An antibody Fv against a bacterial XRE family transcriptional regulator

The surface this antibody covers belongs to a bacterial transcriptional regulator of the XRE family. It is a patch of helices and adjoining loops, where acidic side chains and lysines lie among tyrosines and small polar residues.

Target sequence: MDNINLKFGKKLRQLRTERNMTQEELAEKSGIDYKYLQKLEGQSPSSPTLSTLEKLAVGLDITIIQLLSDIQ

Starting design: VH: EVQLQQSGTVLARPGASVKMSCEASGYDFTKSRAHWVKQRPGQGLEWIGAINPGNGKTSYIQKFKGKAKLTAVTSTTSVYMELSSLTNEDSAVYYCTLDNHVTLDEYWGQGTLVTVSA VL: EIVLTQSPVTLSVTPGDSVSLSCRASRDVDIGVHWFQQTSHESPRLLIKYASELDSGIPSRFSGSGSGTDFTLSINSVETEDFGMYFCQQVYKEPQTFGGGTKLEIK

A model of the two together, with the target as the first chain:
């Protein structure tokens, strides 16, 4: 359970940093609060909803499939 | 322990400006955002805005754009809020808050009372 | 802005009762809701983070649940120190917003 959320948080951080984006930039482009993004990339991440995934994918300019790829 | 110490009570006249402070101790505040919250007597809480002390970037709720100005001074680990063109509606307690960037816990100051009267 | 509507506005109970307080968001906020307690003349005290996570040092009689638009704060066996105001806050989308509050008072 917690393992998949941690893996997603790491993938999210990787995708963000590859694009030279700060957490503030990704939060702004995704339309979510900076505090919530910190939660997802943090030490005790939540499981994001499909709606949150869609917003993050938009913010990164990728598909949800790309966002979730290789996180197992 | 992280502590937020806010400046003291302000008595002001309508039309004046006030600048209040919030000093953080026991924490590197450049790694998080500081927030300001308004509470009028007998009323709820209102988010005003936030500042990232590390880069000075601010955000405000629309109601407070042009009304509130947030600044930070990293050498004294302090955040400031200036309110302009004061009216009776600005009479309230103002809280500063700071997030722990690791645990995501929130720290709250004791509040600054602002009273605006003719 | 995301509007948070708290109900009831006032809840009158006897110590030992168990109660639930509601917070409803005008839009989906995932699990991004915090709950605060405020007793008179003090700063708000964080109780619950992200819908269900108990903040450090908060008694286990407090609990939170919900996601999306419907959130609940529960207090199992209210104690005399629990009387006061309770606020929810959404931290999912800027600008952050608070509910109008629920007053928990002694019957």
């Amino acid at each position: 359970m917690d393992n998949i959320n941690l893996k997603f948080g790491k993938k999210l951080r990787q995708l963000r940093t590859e694009r030279n984006m700060t957490q503030e930039e990704l939060a702004e482009k995704s339309g979510i609060d900076y505090k919530y993004l910190q939660k997802l990339e943090g030490q005790s991440p939540s499981s994001p909803t499909l709606s949150t995934l869609e917003k993050l994918a938009v913010g990164l300019d990728i598909t949800i499939i790309q966002l979730l790829s290789d996180i197992q | 322990e992280v502590q937020l110490q806010q400046s003291g009570t302000v008595l002001a006249r309508p039309g004046a400006s006030v600048k209040m402070s919030c000093e953080a101790s026991g924490y590197d505040f450049t790694k998080s955002r500081a927030h300001w919250v308004k509470q009028r007597p007998g009323q709820g809480l209102e988010w005003i805005g936030a500042i990232n002390p590390g880069n000075g970037k601010t955000s405000y709720i629309q109601k407070f754009k042009g009304k509130a100005k947030l600044t930070a001074v990293t050498s004294t680990t302090s955040v400031y809020m200036e309110l302009s063109s004061l009216t009776n509606e600005d009479s309230a307690v103002y809280y500063c808050t700071l997030d722990n960037h690791v645990t995501l816990d929130e720290y709250w100051g004791q509040g600054t009372l602002v009273t605006v009267s003719a | 802005e995301i509007v948070l509507t708290q109900s009831p506005v006032t809840l009158s109970v006897t110590p030992g009762d168990s109660v639930s307080l509601s917070c409803r968001a005008s839009r989906d906020v995932d699990i991004g809701v915090h709950w605060f307690q405020q007793t008179s003349h003090e700063s708000p005290r964080l109780l619950i983070k992200y819908a269900s996570e108990l903040d450090s040092g908060i008694p286990s009689r407090f609990s939170g649940s919900g996601s999306g638009t419907d959130f609940t704060l529960s207090i199992n066996s209210v104690e005399t120190e629990d009387f006061g105001m309770y606020f929810c806050q959404q931290v999912y989308k800027e600008p952050q917003t608070f509910g109008g509050g629920t007053k928990l008072e002694i019957k």

The binder's residues carry the chain label VH or VL, and each chain is numbered sequentially as shown, without an antibody numbering scheme. At the start, VH faces target E24, E28, Y34 and Q38, VL faces target D33, Y36, S46 and T52, and both reach target K35 and K39. All structures and outcomes here are computed predictions, plausible but untested by experiment. Each round makes one substitution in the best design so far and is compared with that design.

Round 1. What does VL Y50K, in CDR-L2, do?

Prediction: Computed binding goes down sharply. The tyrosine rests against target K39, and with lysine in its place the model finds no reliable way to seat the binder. Losing the ring and bringing two positive charges together probably both hurt. The tyrosine stays.

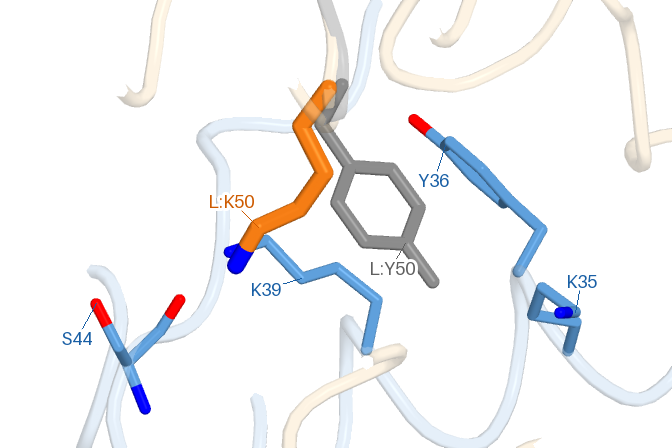
VL Y50K laid onto the earlier pose, with the old side chain gray, the new one orange, and target K35, Y36, K39 and S44 blue. The close-ups each come from a single predicted structure, whose polar contacts are dashed; some don't hold up in repeat predictions, and the text doesn't count them.

Round 2. How does VH V102L, in CDR-H3, fare?

Prediction: Computed binding is about the same. Valine only grazes target Q43, and the longer leucine does likewise, so the extra carbon seems to find nothing to fill. The valine is retained.

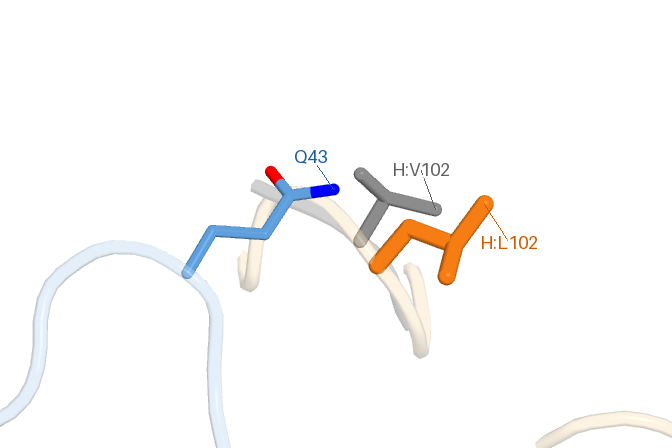
VH V102L beside target Q43.

Round 3. What follows from VL K93I, in CDR-L3?

Prediction: Computed binding goes up. The lysine lightly brushes target G31, I32 and D33, while isoleucine brushes target G31, D33 and K55. Such faint contacts do not explain the gain, though removing a positive charge near target K55 may help. The substitution is carried forward.

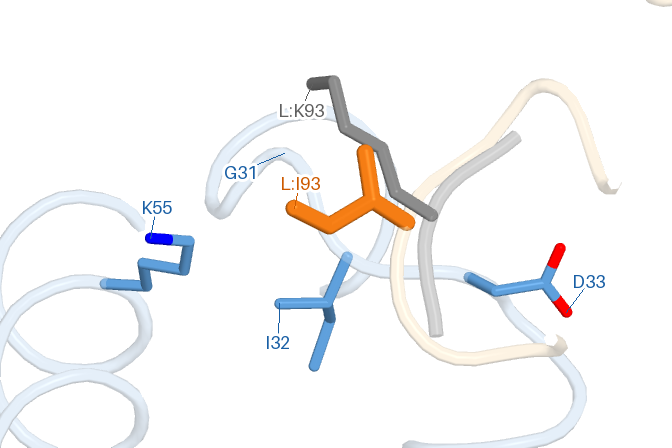
VL K93I with target G31, I32, D33 and K55.

Round 4. What happens with VH K57E, in CDR-H2?

Prediction: Computed binding goes down. In the best design so far this lysine just reaches target E24, whereas glutamate sits close to target E24 and E28, which probably repel it. VH H101 gains contact with target Y34, but VH N55 loses its hydrogen bond to target E24, and VL D30 loses some contact with target T49. The lysine stays.

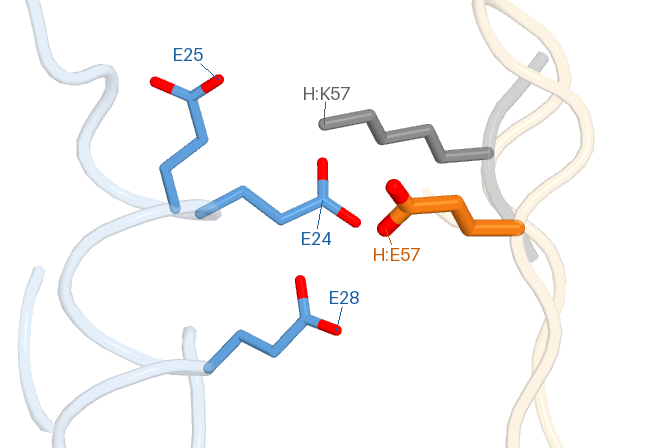
VH K57E near target E24, E25 and E28.

Round 5. What is the effect of VH E106Q, in CDR-H3?

Prediction: Computed binding goes far down. The glutamate forms a salt bridge with target K35. Glutamine has nearly the same shape but no charge, and it leaves the binder's placement uncertain, which suggests that the charge matters here. The glutamate is kept.

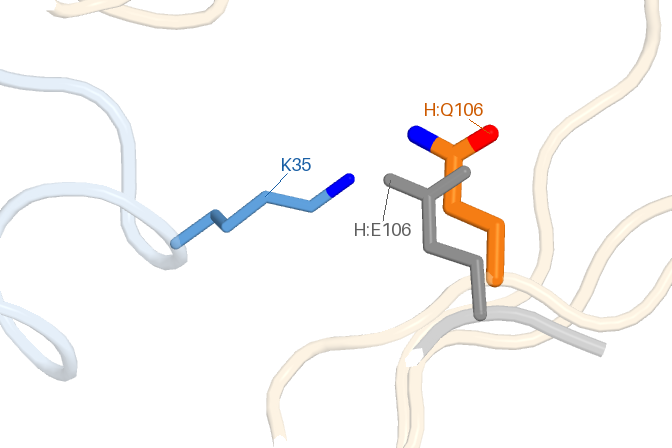
VH E106Q beside target K35.

Round 6. How does the design respond to VH N55S, in CDR-H2?

Prediction: There is little change in computed binding. Asparagine hydrogen-bonds to target E24, and the shorter serine makes no lasting contact with the target. That bond appears dispensable, perhaps because other VH side chains also engage target E24. The asparagine remains.

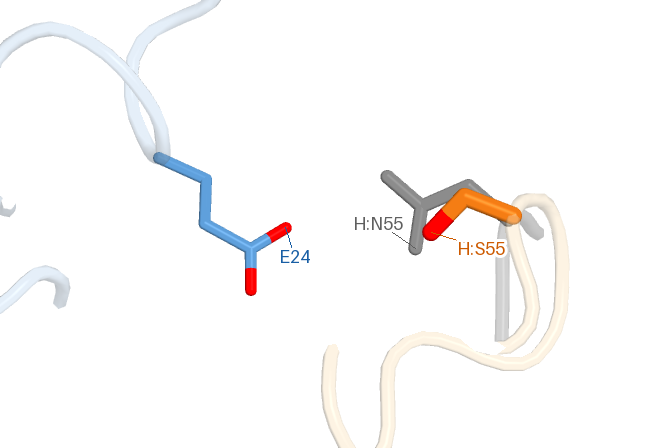
VH N55S beside target E24.

Round 7. What does VL D30E, in CDR-L1, do?

Prediction: It sends computed binding steeply down. The aspartate hydrogen-bonds to target Y36, T49 and T52, including the backbone of T49. Glutamate preserves the charge, yet no dependable complex emerges. Hydrogen bonds need precise distances, and an extra methylene probably pushes the carboxylate out of position. The aspartate stays.

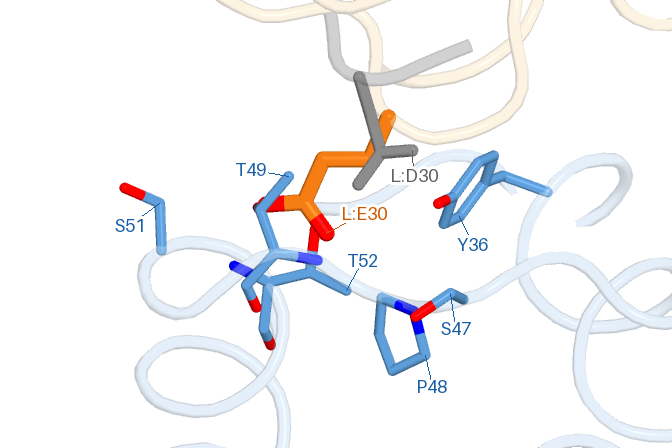
VL D30E laid onto the earlier pose, among target residues including Y36, T49 and T52.

Round 8. What comes of VH H101L, in CDR-H3?

Prediction: Computed binding goes up. Histidine hardly reaches target Q38, whereas leucine lies against the ring of target Y34. VH H35 and VH D99 also gain hydrogen bonds to that tyrosine. Enclosing it appears to outweigh the contacts lost between VH N55 and target E24, VH L104 and target K39, and VL D30 and the backbone of target T49. The leucine is carried forward alongside VL K93I.

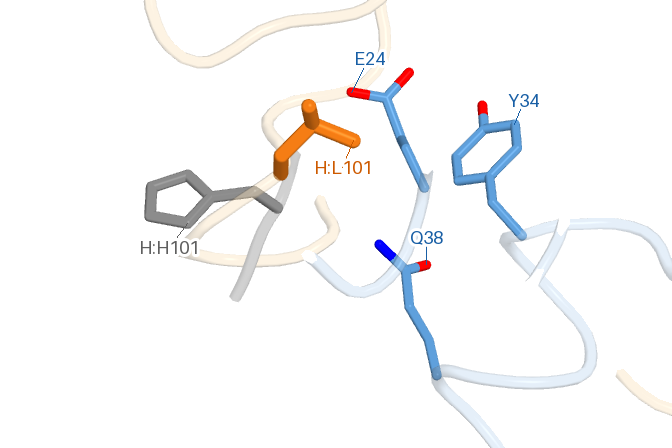
VH H101L with target E24, Y34 and Q38, the old binder laid onto the new pose.

Round 9. How does VH D99E, in CDR-H3, fare?

Prediction: Computed binding goes down a long way. The aspartate both hydrogen-bonds to target Y34 and forms a salt bridge with target K35. With glutamate, the model cannot settle on a bound arrangement. The charge is unchanged, so its placement is the likely problem. The substitution is dropped.

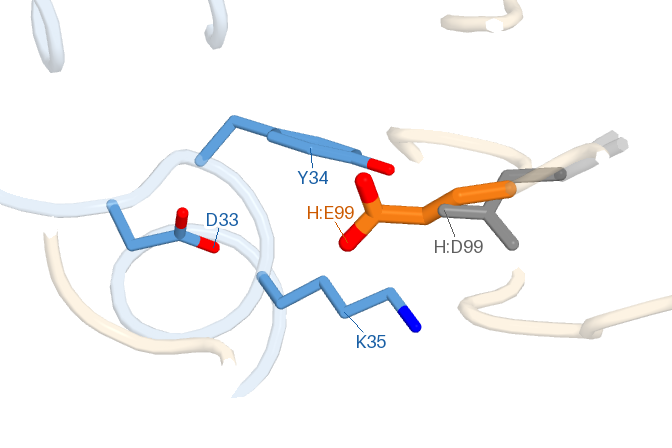
VH D99E laid onto the earlier pose, with target D33, Y34 and K35.

Round 10. What happens with VL D28T, in CDR-L1?

Prediction: Computed binding goes down heavily. The aspartate has no persistent contact with the target, yet the threonine variant cannot be placed with confidence. The contacts do not explain this, although an effect on loop shape or overall charge is possible. The aspartate stays.

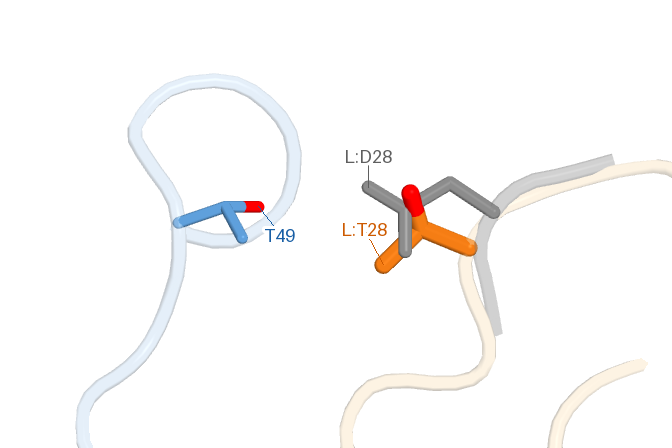
VL D28T laid onto the earlier pose, with target T49.

Round 11. What is the effect of VL Q96E, in CDR-L3?

Prediction: This substitution takes computed binding up. Glutamine touches target D33 and hydrogen-bonds to it. Glutamate gives up that bond and puts a like charge beside target D33, but it also lies against target K35 and forms a salt bridge with it. The new ion pair seems worth more than the repulsion costs. VL Q96E joins the best design so far.

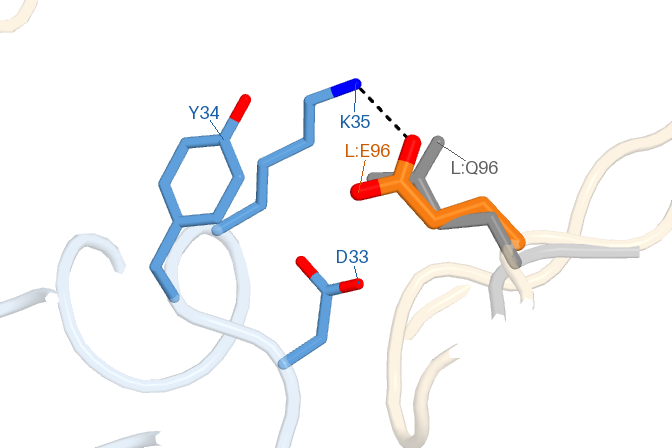
VL Q96E with target D33, Y34 and K35.

Round 12. What follows from VL V91T, in CDR-L3?

Prediction: Computed binding goes down. Valine and threonine are similar in size, and both sit against target K35, but a hydroxyl probably suits the lysine's hydrocarbon stem less well than a methyl does. VL D30 also loses a hydrogen bond to target S46. The valine is kept.

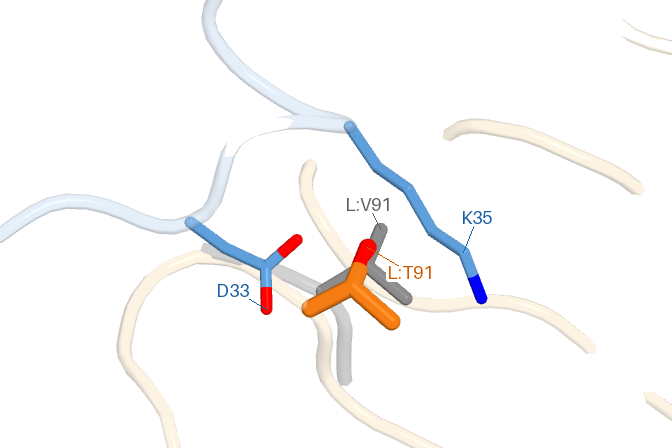
VL V91T with target D33 and K35.

Round 13. How does the design respond to VH R33Y, in CDR-H1?

Prediction: Computed binding goes down markedly. Arginine forms a salt bridge with target E24 while leaning on target Y34. Tyrosine touches both but cannot pair charges, and VH N52 loses its close fit against target E24. Bulk apparently cannot replace the positive charge, and the arginine stays.

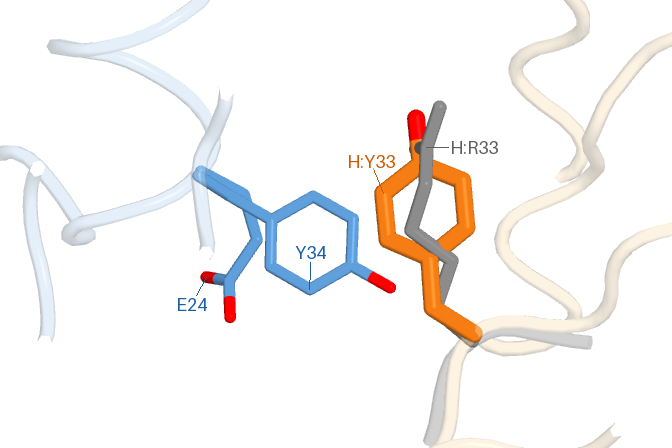
VH R33Y with target E24 and Y34.

Round 14. What does VH D99M, in CDR-H3, do?

Prediction: It brings computed binding down. Methionine lies against target Y34 and K35 without the aspartate's hydrogen bond or salt bridge, and VL D30 loses its bond to target S46. The setback is smaller than glutamate's in round 9, though the parent designs differ. Perhaps a flexible neutral chain is easier to accommodate than a misplaced charge. The aspartate remains.

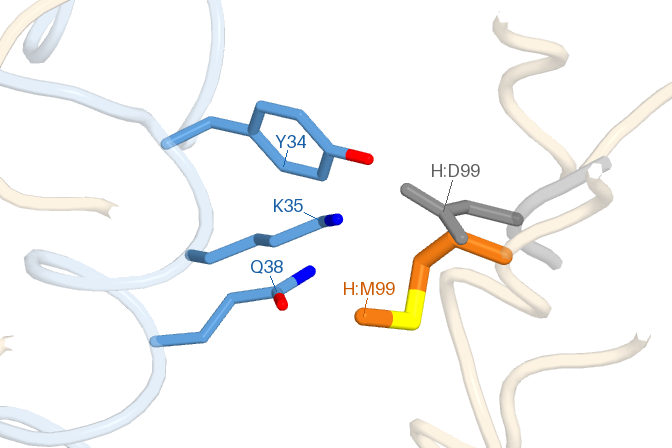
VH D99M with target Y34, K35 and Q38.

Round 15. What comes of VL I31L, in CDR-L1?

Prediction: Computed binding goes far down. Isoleucine nestles against target K39 and S46. With leucine, the binder sits differently and this residue meets target Q38 instead. The two side chains are isomers, so the position of the branch seems to matter more than hydrophobicity alone. The isoleucine stays.

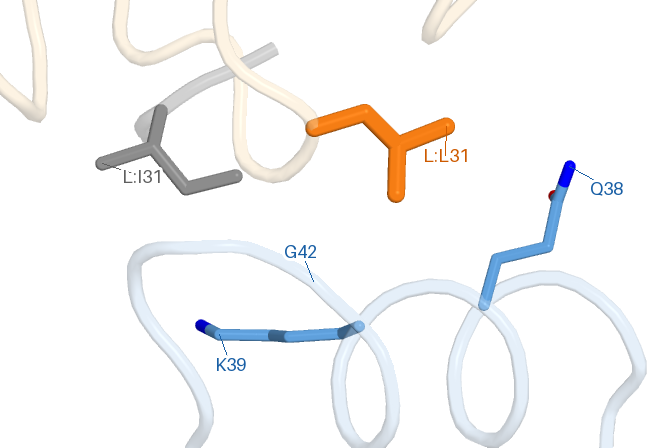
VL I31L with target Q38, K39 and G42, the old binder laid onto the new pose.

Round 16. How does VL E96K, in CDR-L3, fare?

Prediction: Reversing the charge drives computed binding sharply down. Lysine trades the salt bridge with target K35 for one with target D33. CDR-H3 gains contacts with target K35 and Q38, but VH R33 loses its hold on target E24 and Y34, and VH H35 its hydrogen bond to target Y34. The preference for glutamate over both glutamine and lysine suggests that target K35 is the charge to complement. The glutamate is kept.

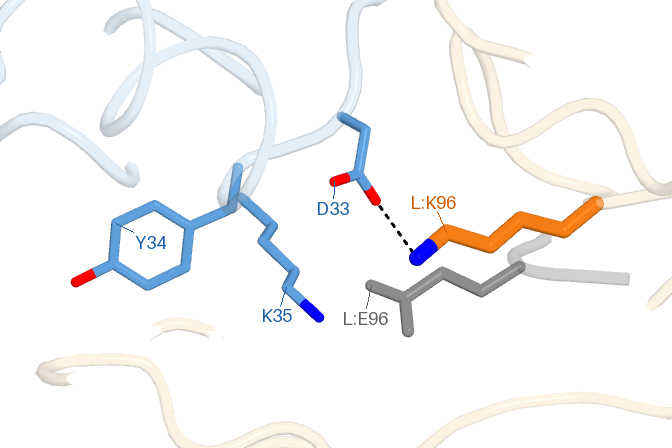
VL E96K with target D33, Y34 and K35.

Round 17. What happens with VL Y50Q, in CDR-L2?

Prediction: Computed binding goes down steeply. The tyrosine now lies against target K35 and K39 and hydrogen-bonds to the backbone of K35. Glutamine holds no stable contact, and the binder shifts on the target. Since this neutral replacement fares badly, as lysine does in round 1, losing the tyrosine itself is the likely common cause. The substitution is dropped.

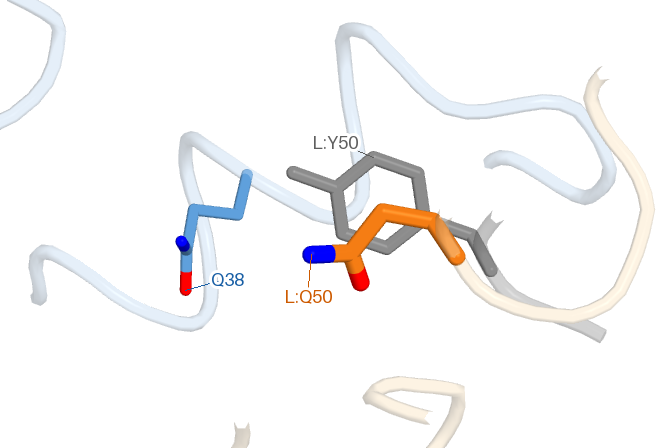
VL Y50Q with target Q38, the old binder laid onto the new pose.

Round 18. What is the effect of VL V91Y, in CDR-L3?

Prediction: Computed binding goes down by a wide margin. Tyrosine keeps the valine's contact with target K35 and adds one with target Y36, but VL Y50 no longer rests against target K35. The large ring probably crowds its neighbor. Together with round 12, this points to a small, nonpolar side chain, and the valine stays.

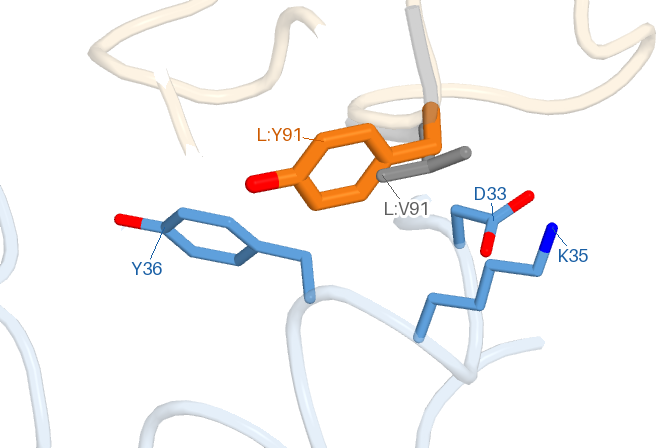
VL V91Y with target D33, K35 and Y36.

The best design overall is VL K93I + VH H101L + VL Q96E. Its computed binding is far above that of the starting design, and its interface is modelled with confidence.

Final design: VH: EVQLQQSGTVLARPGASVKMSCEASGYDFTKSRAHWVKQRPGQGLEWIGAINPGNGKTSYIQKFKGKAKLTAVTSTTSVYMELSSLTNEDSAVYYCTLDNLVTLDEYWGQGTLVTVSA VL: EIVLTQSPVTLSVTPGDSVSLSCRASRDVDIGVHWFQQTSHESPRLLIKYASELDSGIPSRFSGSGSGTDFTLSINSVETEDFGMYFCQQVYIEPETFGGGTKLEIK

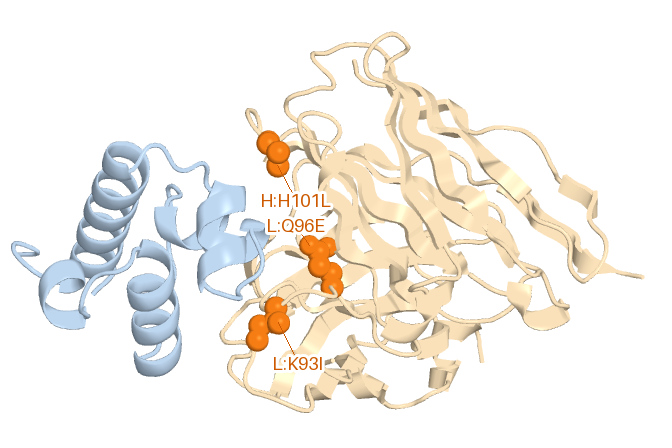
The whole final complex, with the target pale blue, the binder pale orange, and the side chains that differ from the start as orange spheres.

The predictions favor a binder built around target Y34 and K35. For target Y34, they favor a hydrophobic leucine at VH 101, with hydrogen bonds from VH H35 and the short acid VH D99. For target K35, they favor acids at VH 99 and VL 96, with the small, nonpolar VL V91 and the aromatic VL Y50 alongside. To either side, the modelled interface relies on positive VH R33 facing target E24, short, acidic VL D30 at target Y36, and beta-branched VL I31 against target K39 and S46. Isoleucine is preferred to lysine at VL 93. VH E106 and VL D28 are also worth keeping, although neither has a steady target contact in the final model.

The predictions disfavor lengthening the aspartates at VH 99 and VL 30, removing the charge at VH 33 or VH 99, and placing an acid at VH 57 or a lysine at VL 96. They also argue against losing the ring at VL 50, moving the branch at VL 31, or adding polarity or bulk at VL 91. At the fringe, serine at VH 55 and leucine at VH 102 each leave computed binding about where it is.